The target is a BTB domain-containing protein from Herpotrichiellaceae.

Target sequence: MATIDIDPVGDLVIEIEDERLRISSKVLSLASPVFGAMLSSGFKEGSLQTVEDNPRIIPLPEDDLEAFKLICKIIHFQLDQIPQELKIDSLENLALVCDKYQCTVAMRHCAALWLQRISDTYLAAELNRQLLVAYLLDLPTAFSDISWRLMQAQAGPFETLPGLTDHPTVPCSLLGW

Starting minibinder: MSEEEEKREKLIRYNWKAAKRAKKKKKAEGKIITAEDAGEVLIILLAKGYEKDVNLSDEDIDEIVDEV

This is the structural model for those sequences.
Amino acid sequence: MATIDIDPVGDLVIEIEDERLRISSKVLSLASPVFGAMLSSGFKEGSLQTVEDNPRIIPLPEDDLEAFKLICKIIHFQLDQIPQELKIDSLENLALVCDKYQCTVAMRHCAALWLQRISDTYLAAELNRQLLVAYLLDLPTAFSDISWRLMQAQAGPFETLPGLTDHPTVPCSLLGW
Amino acid sequence: MSEEEEKREKLIRYNWKAAKRAKKKKKAEGKIITAEDAGEVLIILLAKGYEKDVNLSDEDIDEIVDEV
Repeated sequence: MATIDIDPVGDLVIEIEDERLRISSKVLSLASPVFGAMLSSGFKEGSLQTVEDNPRIIPLPEDDLEAFKLICKIIHFQLDQIPQELKIDSLENLALVCDKYQCTVAMRHCAALWLQRISDTYLAAELNRQLLVAYLLDLPTAFSDISWRLMQAQAGPFETLPGLTDHPTVPCSLLGW
Repeated sequence: MSEEEEKREKLIRYNWKAAKRAKKKKKAEGKIITAEDAGEVLIILLAKGYEKDVNLSDEDIDEIVDEV
């Protein structure tokens, strides 16, 4: 099982799938209230072991590895190791993990940049996935824009509601309209 | 501002509120909100909004969320 040292002196190892991520528990706790609560309740007072030599291991078998890895890199300021572009399915996974662990504030700016590049490049594609991302990451301007684009895709210029008129041939994954 | 633009802005505000409530509902049920859930909320919201001339109450929004 490979170990990636995001913090080479980290006191915490996250185990996802077949990888281990060595990170700082303090950094993770500052970025994520969920981990802040989890890690403080699990601490053993009075440990004399060096945590660098015997890090705490936390398995997260149900979480997306690549999403969690990106979060860890960003909160540890390893920004030169993250991609400049991200596909919508990867960004959706990231947003879901950010929402699960309540680290949206730490991730908002990088994610907003990725979402904007997707919106600029793939004008109408996967709008429901873009909408979910904008909502989960608390990006109200992007949410407003994407909501408007979805409304236009549903009704065209003259229709606002699906019950009167729909566009059953519209290729949006949001719709059977 | 045209009547169409006013309806659009109202619907966007309702959609934000509905998405928030849908996420809370899914979390309370031990589920994860999906992109299809978010899109379905908007579809139902559009239908209900037209029915009520884009004058949705909090109770209307809760009904929309319950359908998802």

Every structure here is predicted, and each verdict on binding comes from scoring a modelled interface, not from a measurement.

The first step, L46V in the binder's second helix, scores below the starting design, which remains the parent. Leu46 rests against target Met151 and Leu161, whereas the valine variant cannot be placed reliably. A shorter, β-branched side chain may not reach this hydrophobic patch.

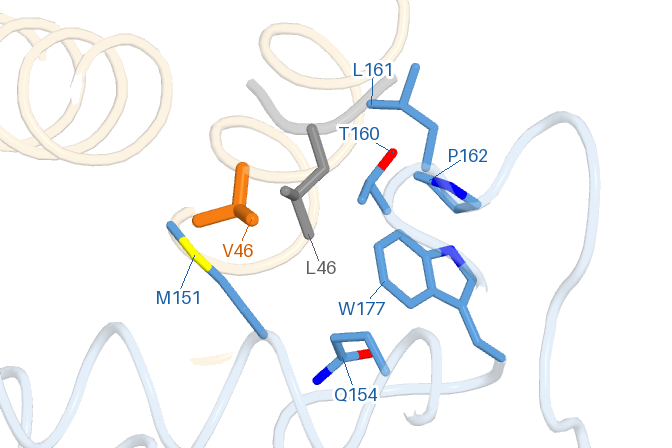
L46V laid onto the parent's pose near target Met151 and Leu161, with the old side chain gray, the new one orange and target residues blue. These views use one predicted model apiece and draw its polar contacts as dashes; the description keeps to bonds found in a majority of the models.

E36Q, also in helix 2, gives a poorer predicted binder and is dropped. Glu36 only grazes target Asn128, yet removing its charge leaves the binding mode uncertain. So faint a contact does not explain the loss.

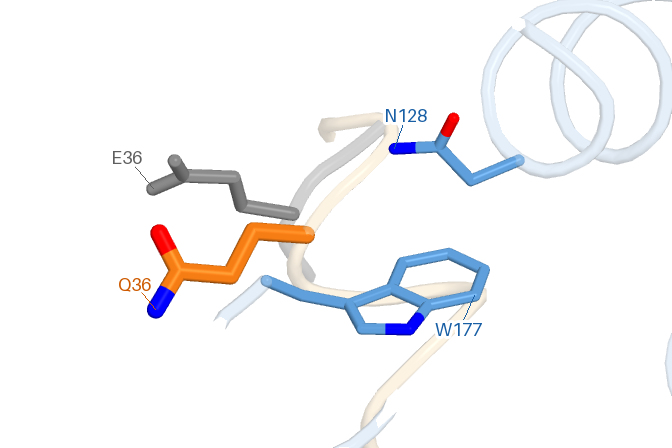
E36Q with target Asn128 and Trp177.

L46M scores above the parent and takes its place. The pose shifts, and residue 46 keeps target Met151 while exchanging Leu161 for Gln154. Given the valine result, this site probably suits a long, flexible hydrophobic side chain.

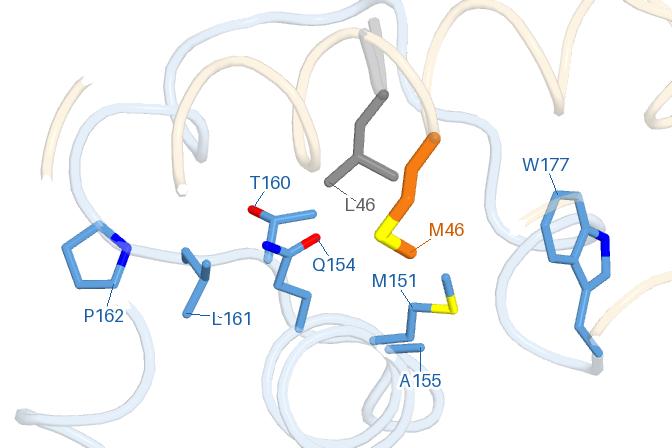
L46M among target Met151, Gln154 and Leu161.

N15L, in helix 1, makes a better predicted binder and is carried forward with L46M. Asn15 lies against target Phe143 and hydrogen-bonds to Ser147. Leucine gives up that bond, keeps Phe143 and adds target Leu131, plausibly a good match for these nonpolar neighbors. The binder also moves, bringing its Glu4 onto target Gly176 and its Lys7 onto target Trp177, so the benefit may not be purely local.

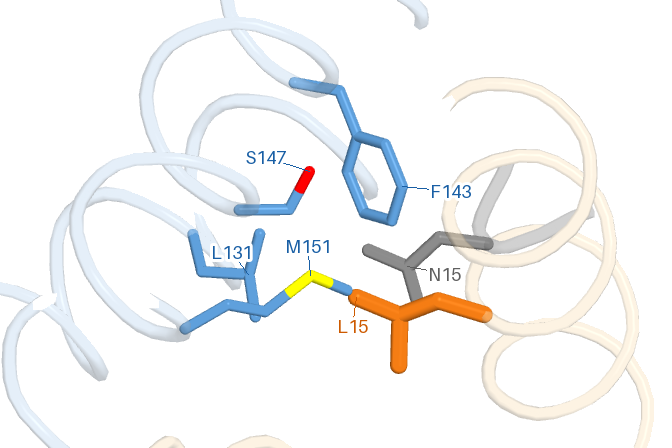
N15L with target Leu131, Phe143 and Ser147.

With L42W in helix 2, the design scores far below the parent. Leu42 sits against target Leu150 and Met151, and tryptophan extends to Leu131 and Gln154 as well. However, the pose changes, and binder Glu4, Leu11 and Leu15 lose target Gly176, Met151 and Leu131, respectively. The bulky indole seems to gain its contacts at the expense of helix 1. Leu42 stays.

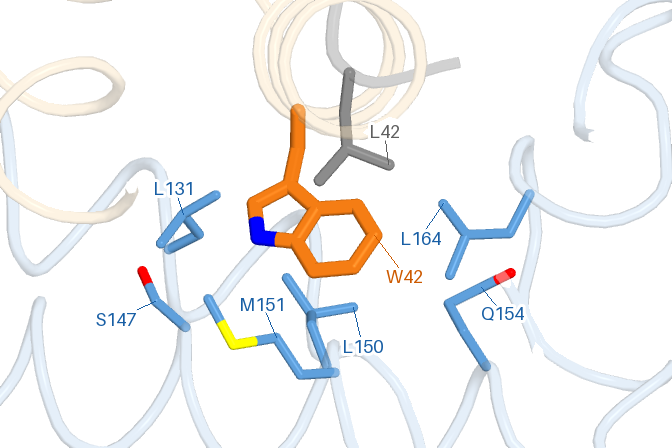
L42W among target Leu131, Leu150, Met151 and Gln154.

The next step, I32M in the binder's loop, scores level with the parent and is not kept. Methionine settles against target Leu96, which isoleucine only brushes, but the closer contact appears to add little.

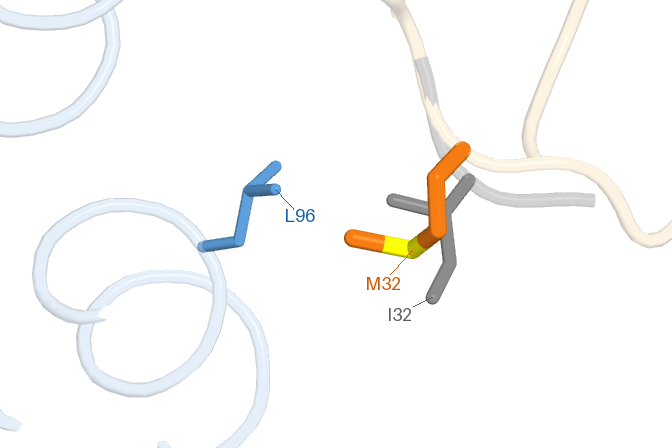
I32M beside target Leu96.

L11S yields a far poorer predicted binder and is discarded. From helix 1, Leu11 contacts target Met151 and Trp177; with serine, no dependable pose emerges. A small polar side chain presumably cannot cover these hydrophobic groups, and serine also tends to weaken helices.

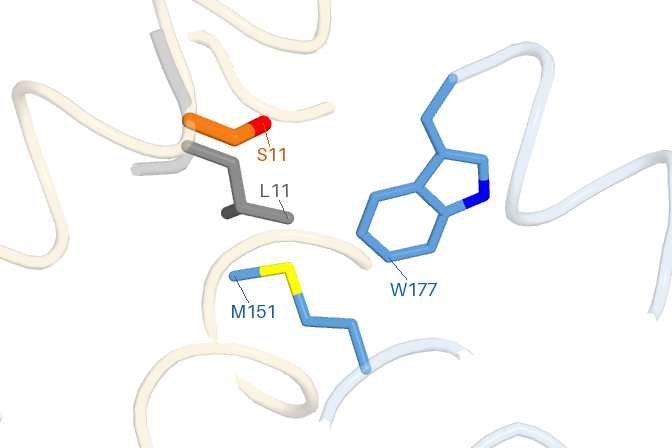
L11S laid onto the parent's pose, with target Met151 and Trp177.

T34L, in the loop, scores far below the parent, so Thr34 remains. Either side chain only skims target Leu132, but the binder repositions. Its Lys7, Ile33 and Met46 lose target Trp177, Leu132 and Met151, respectively, while its Ile12 gains target Ser147 and its Ile43 gains target Leu164. Threonine often caps the start of a helix, so one possibility is that Thr34 holds helix 2 in place.

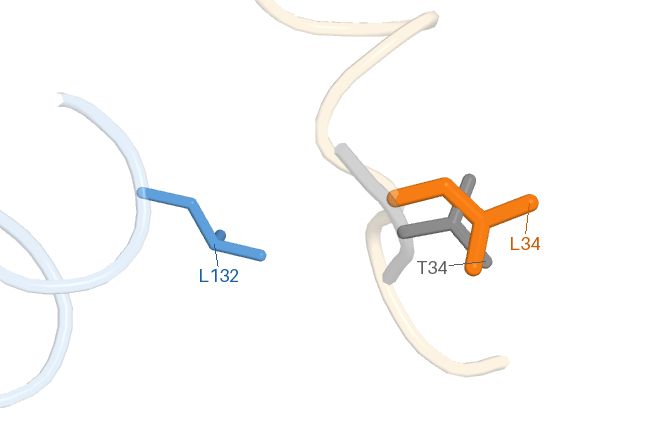
T34L beside target Leu132.

A19F in helix 1 is a better predicted binder, and the parent becomes N15L/A19F/L46M. Alanine touches only target Tyr135, while the phenyl ring reaches Leu131, Tyr135 and Phe143, apparently filling hydrophobic space that a methyl group leaves open. Nearby, binder Leu15 gives up target Leu131, and binder Lys20 trades packing against target Tyr135 for a backbone hydrogen bond to it.

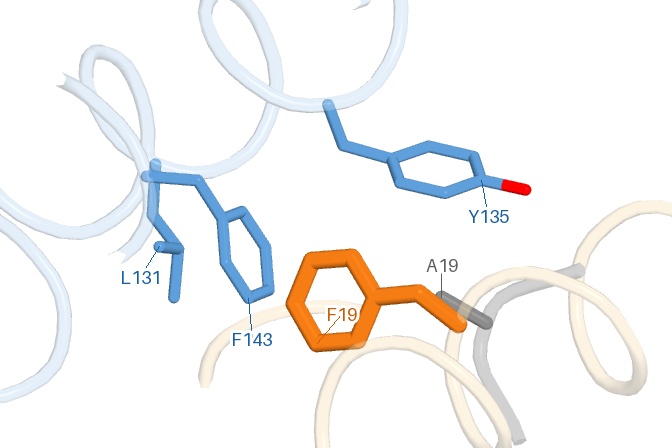
A19F with target Leu131, Tyr135 and Phe143.

L11V scores about the same as the parent, which keeps its leucine. Valine preserves the contacts with target Met151 and Trp177. Set beside the serine result, this suggests that hydrophobic character matters more here than exact length.

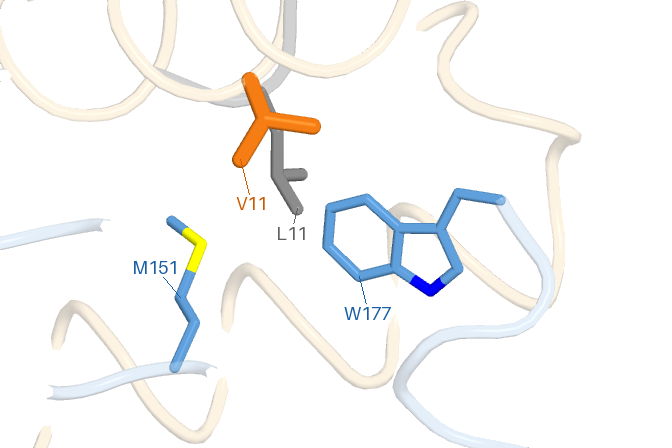
L11V with target Met151 and Trp177.

L15R scores below the parent and is set aside. Arginine retains leucine's contact with target Phe143, adds Met151 and hydrogen-bonds to Ser147, including its backbone. The pose shifts: binder Trp16 and Phe19 gain target Pro140 and Leu132, but binder Lys7 and Ala35 lose target Trp177 and Asn128, and Lys20 reverts from its hydrogen bond to packing against target Tyr135. Fitting a long, charged side chain here may cost more than its new bonds return.

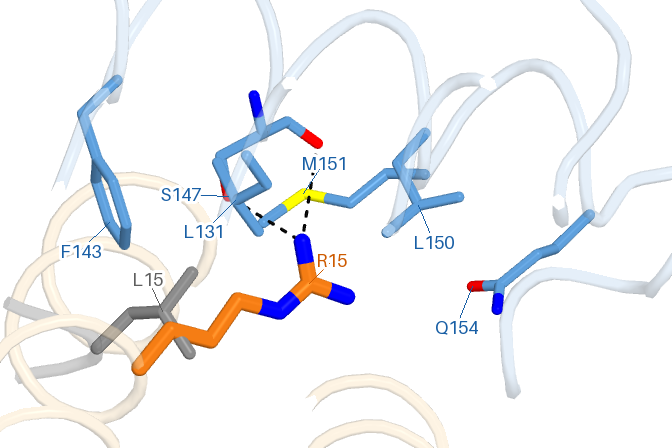
L15R among target Phe143, Ser147 and Met151.

E40H in helix 2 is neither a better nor a poorer predicted binder, and the parent stands. Glu40 has no consistent partner on the target. Histidine reaches target Leu164, without evident benefit.

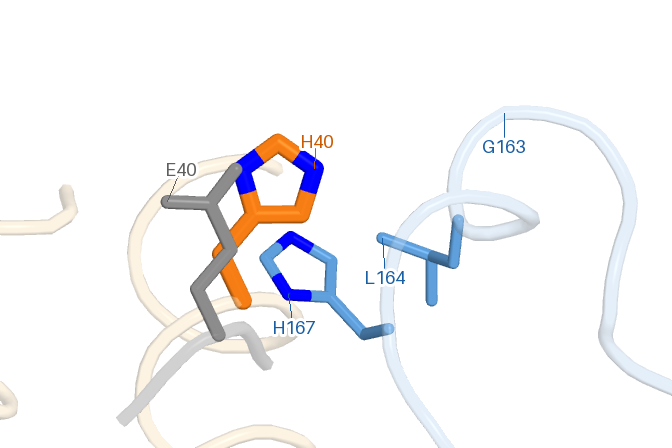
E40H near target Gly163, Leu164 and His167.

L15H scores on a par with the parent and is not adopted. Histidine keeps target Phe143, adds Leu131 and Ser147, and hydrogen-bonds to the serine. Meanwhile, among other rearrangements, binder Phe19 loses target Leu131 and Phe143 and picks up Leu132, so gains and losses may cancel. Position 15 thus tolerates some polarity, perhaps because histidine offers more packing surface than asparagine without arginine's length and charge.

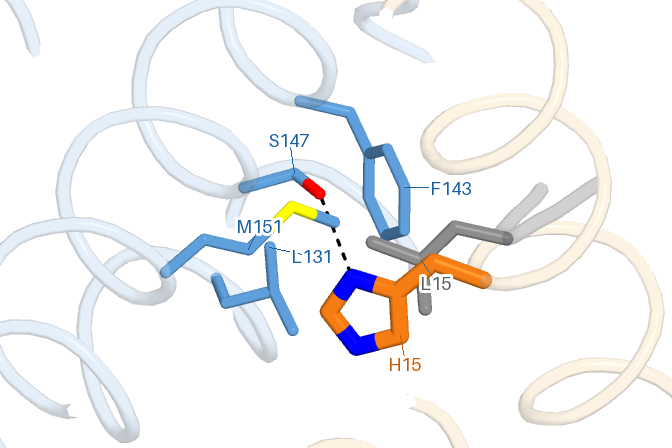
L15H with target Leu131, Phe143 and Ser147.

R8A in helix 1 gives a comparable predicted binder, and Arg8 is retained. Alanine still meets target Trp148, suggesting that the long, charged side chain is dispensable. Elsewhere, binder Ile12 gains target Ser147 and Met151 and binder Trp16 gains target Pro140, while binder Leu42 and Ile43 lose target Met151 and Gln154.

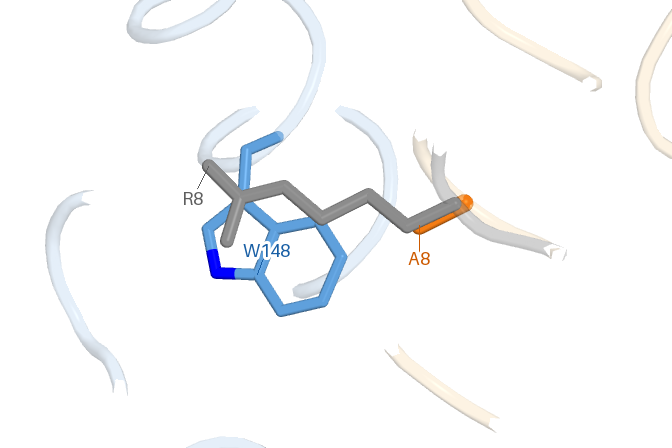
R8A beside target Trp148, with the parent laid onto the new pose.

A35L, at the start of helix 2, scores far below the parent and is rejected. Both side chains contact target Asn128 and Arg129, and the changes elsewhere match those seen with the neutral R8A, so the contacts do not explain the drop. There may simply be too little room for leucine.

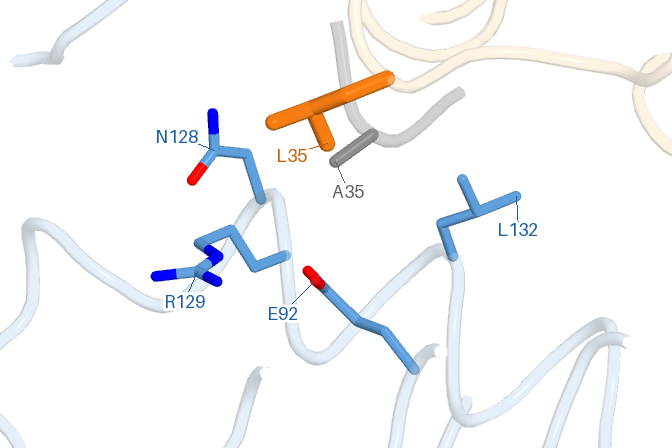
A35L near target Glu92, Asn128, Arg129 and Leu132.

The best design overall is N15L/A19F/L46M, a far better predicted binder than the start, with a confidently modelled interface.

Final sequence: MSEEEEKREKLIRYLWKAFKRAKKKKKAEGKIITAEDAGEVLIILMAKGYEKDVNLSDEDIDEIVDEV

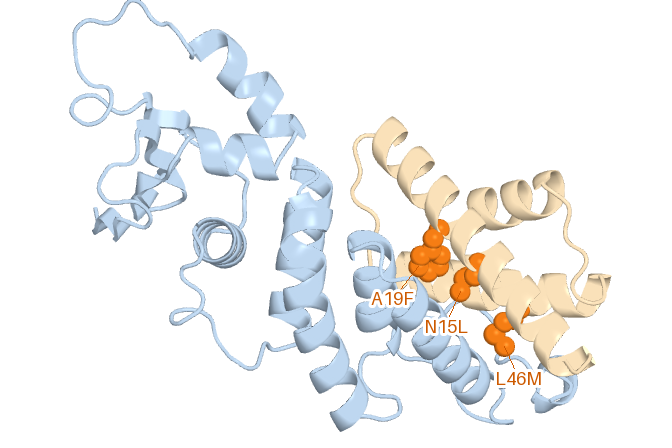
The whole final complex, with the target pale blue, the binder pale orange and the N15L/A19F/L46M side chains as orange spheres.

For this target, the predictions favor a largely hydrophobic face built from both binder helices. On helix 1, that means an aromatic ring at position 19 against target Leu131, Tyr135 and Phe143, leucine or histidine at 15 beside target Phe143, and leucine or valine at 11 against target Met151 and Trp177. On helix 2, they favor methionine at 46 by target Met151 and Gln154, leucine at 42 on target Leu150 and Met151, and a small alanine at 35. Binder Ile12 and Trp16 also contact target Phe143, and binder Lys23 forms a salt bridge with target Asp99, though no edit tests these residues.

The predictions disfavor extra bulk at binder positions 35 and 42, serine at 11, arginine at 15 and valine at 46. They also favor keeping Thr34 and Glu36, although both hardly meet the target. Added contacts at 32 and 40 bring no computed gain, and a larger side chain seems most useful where it fills hydrophobic space without displacing the rest of the interface.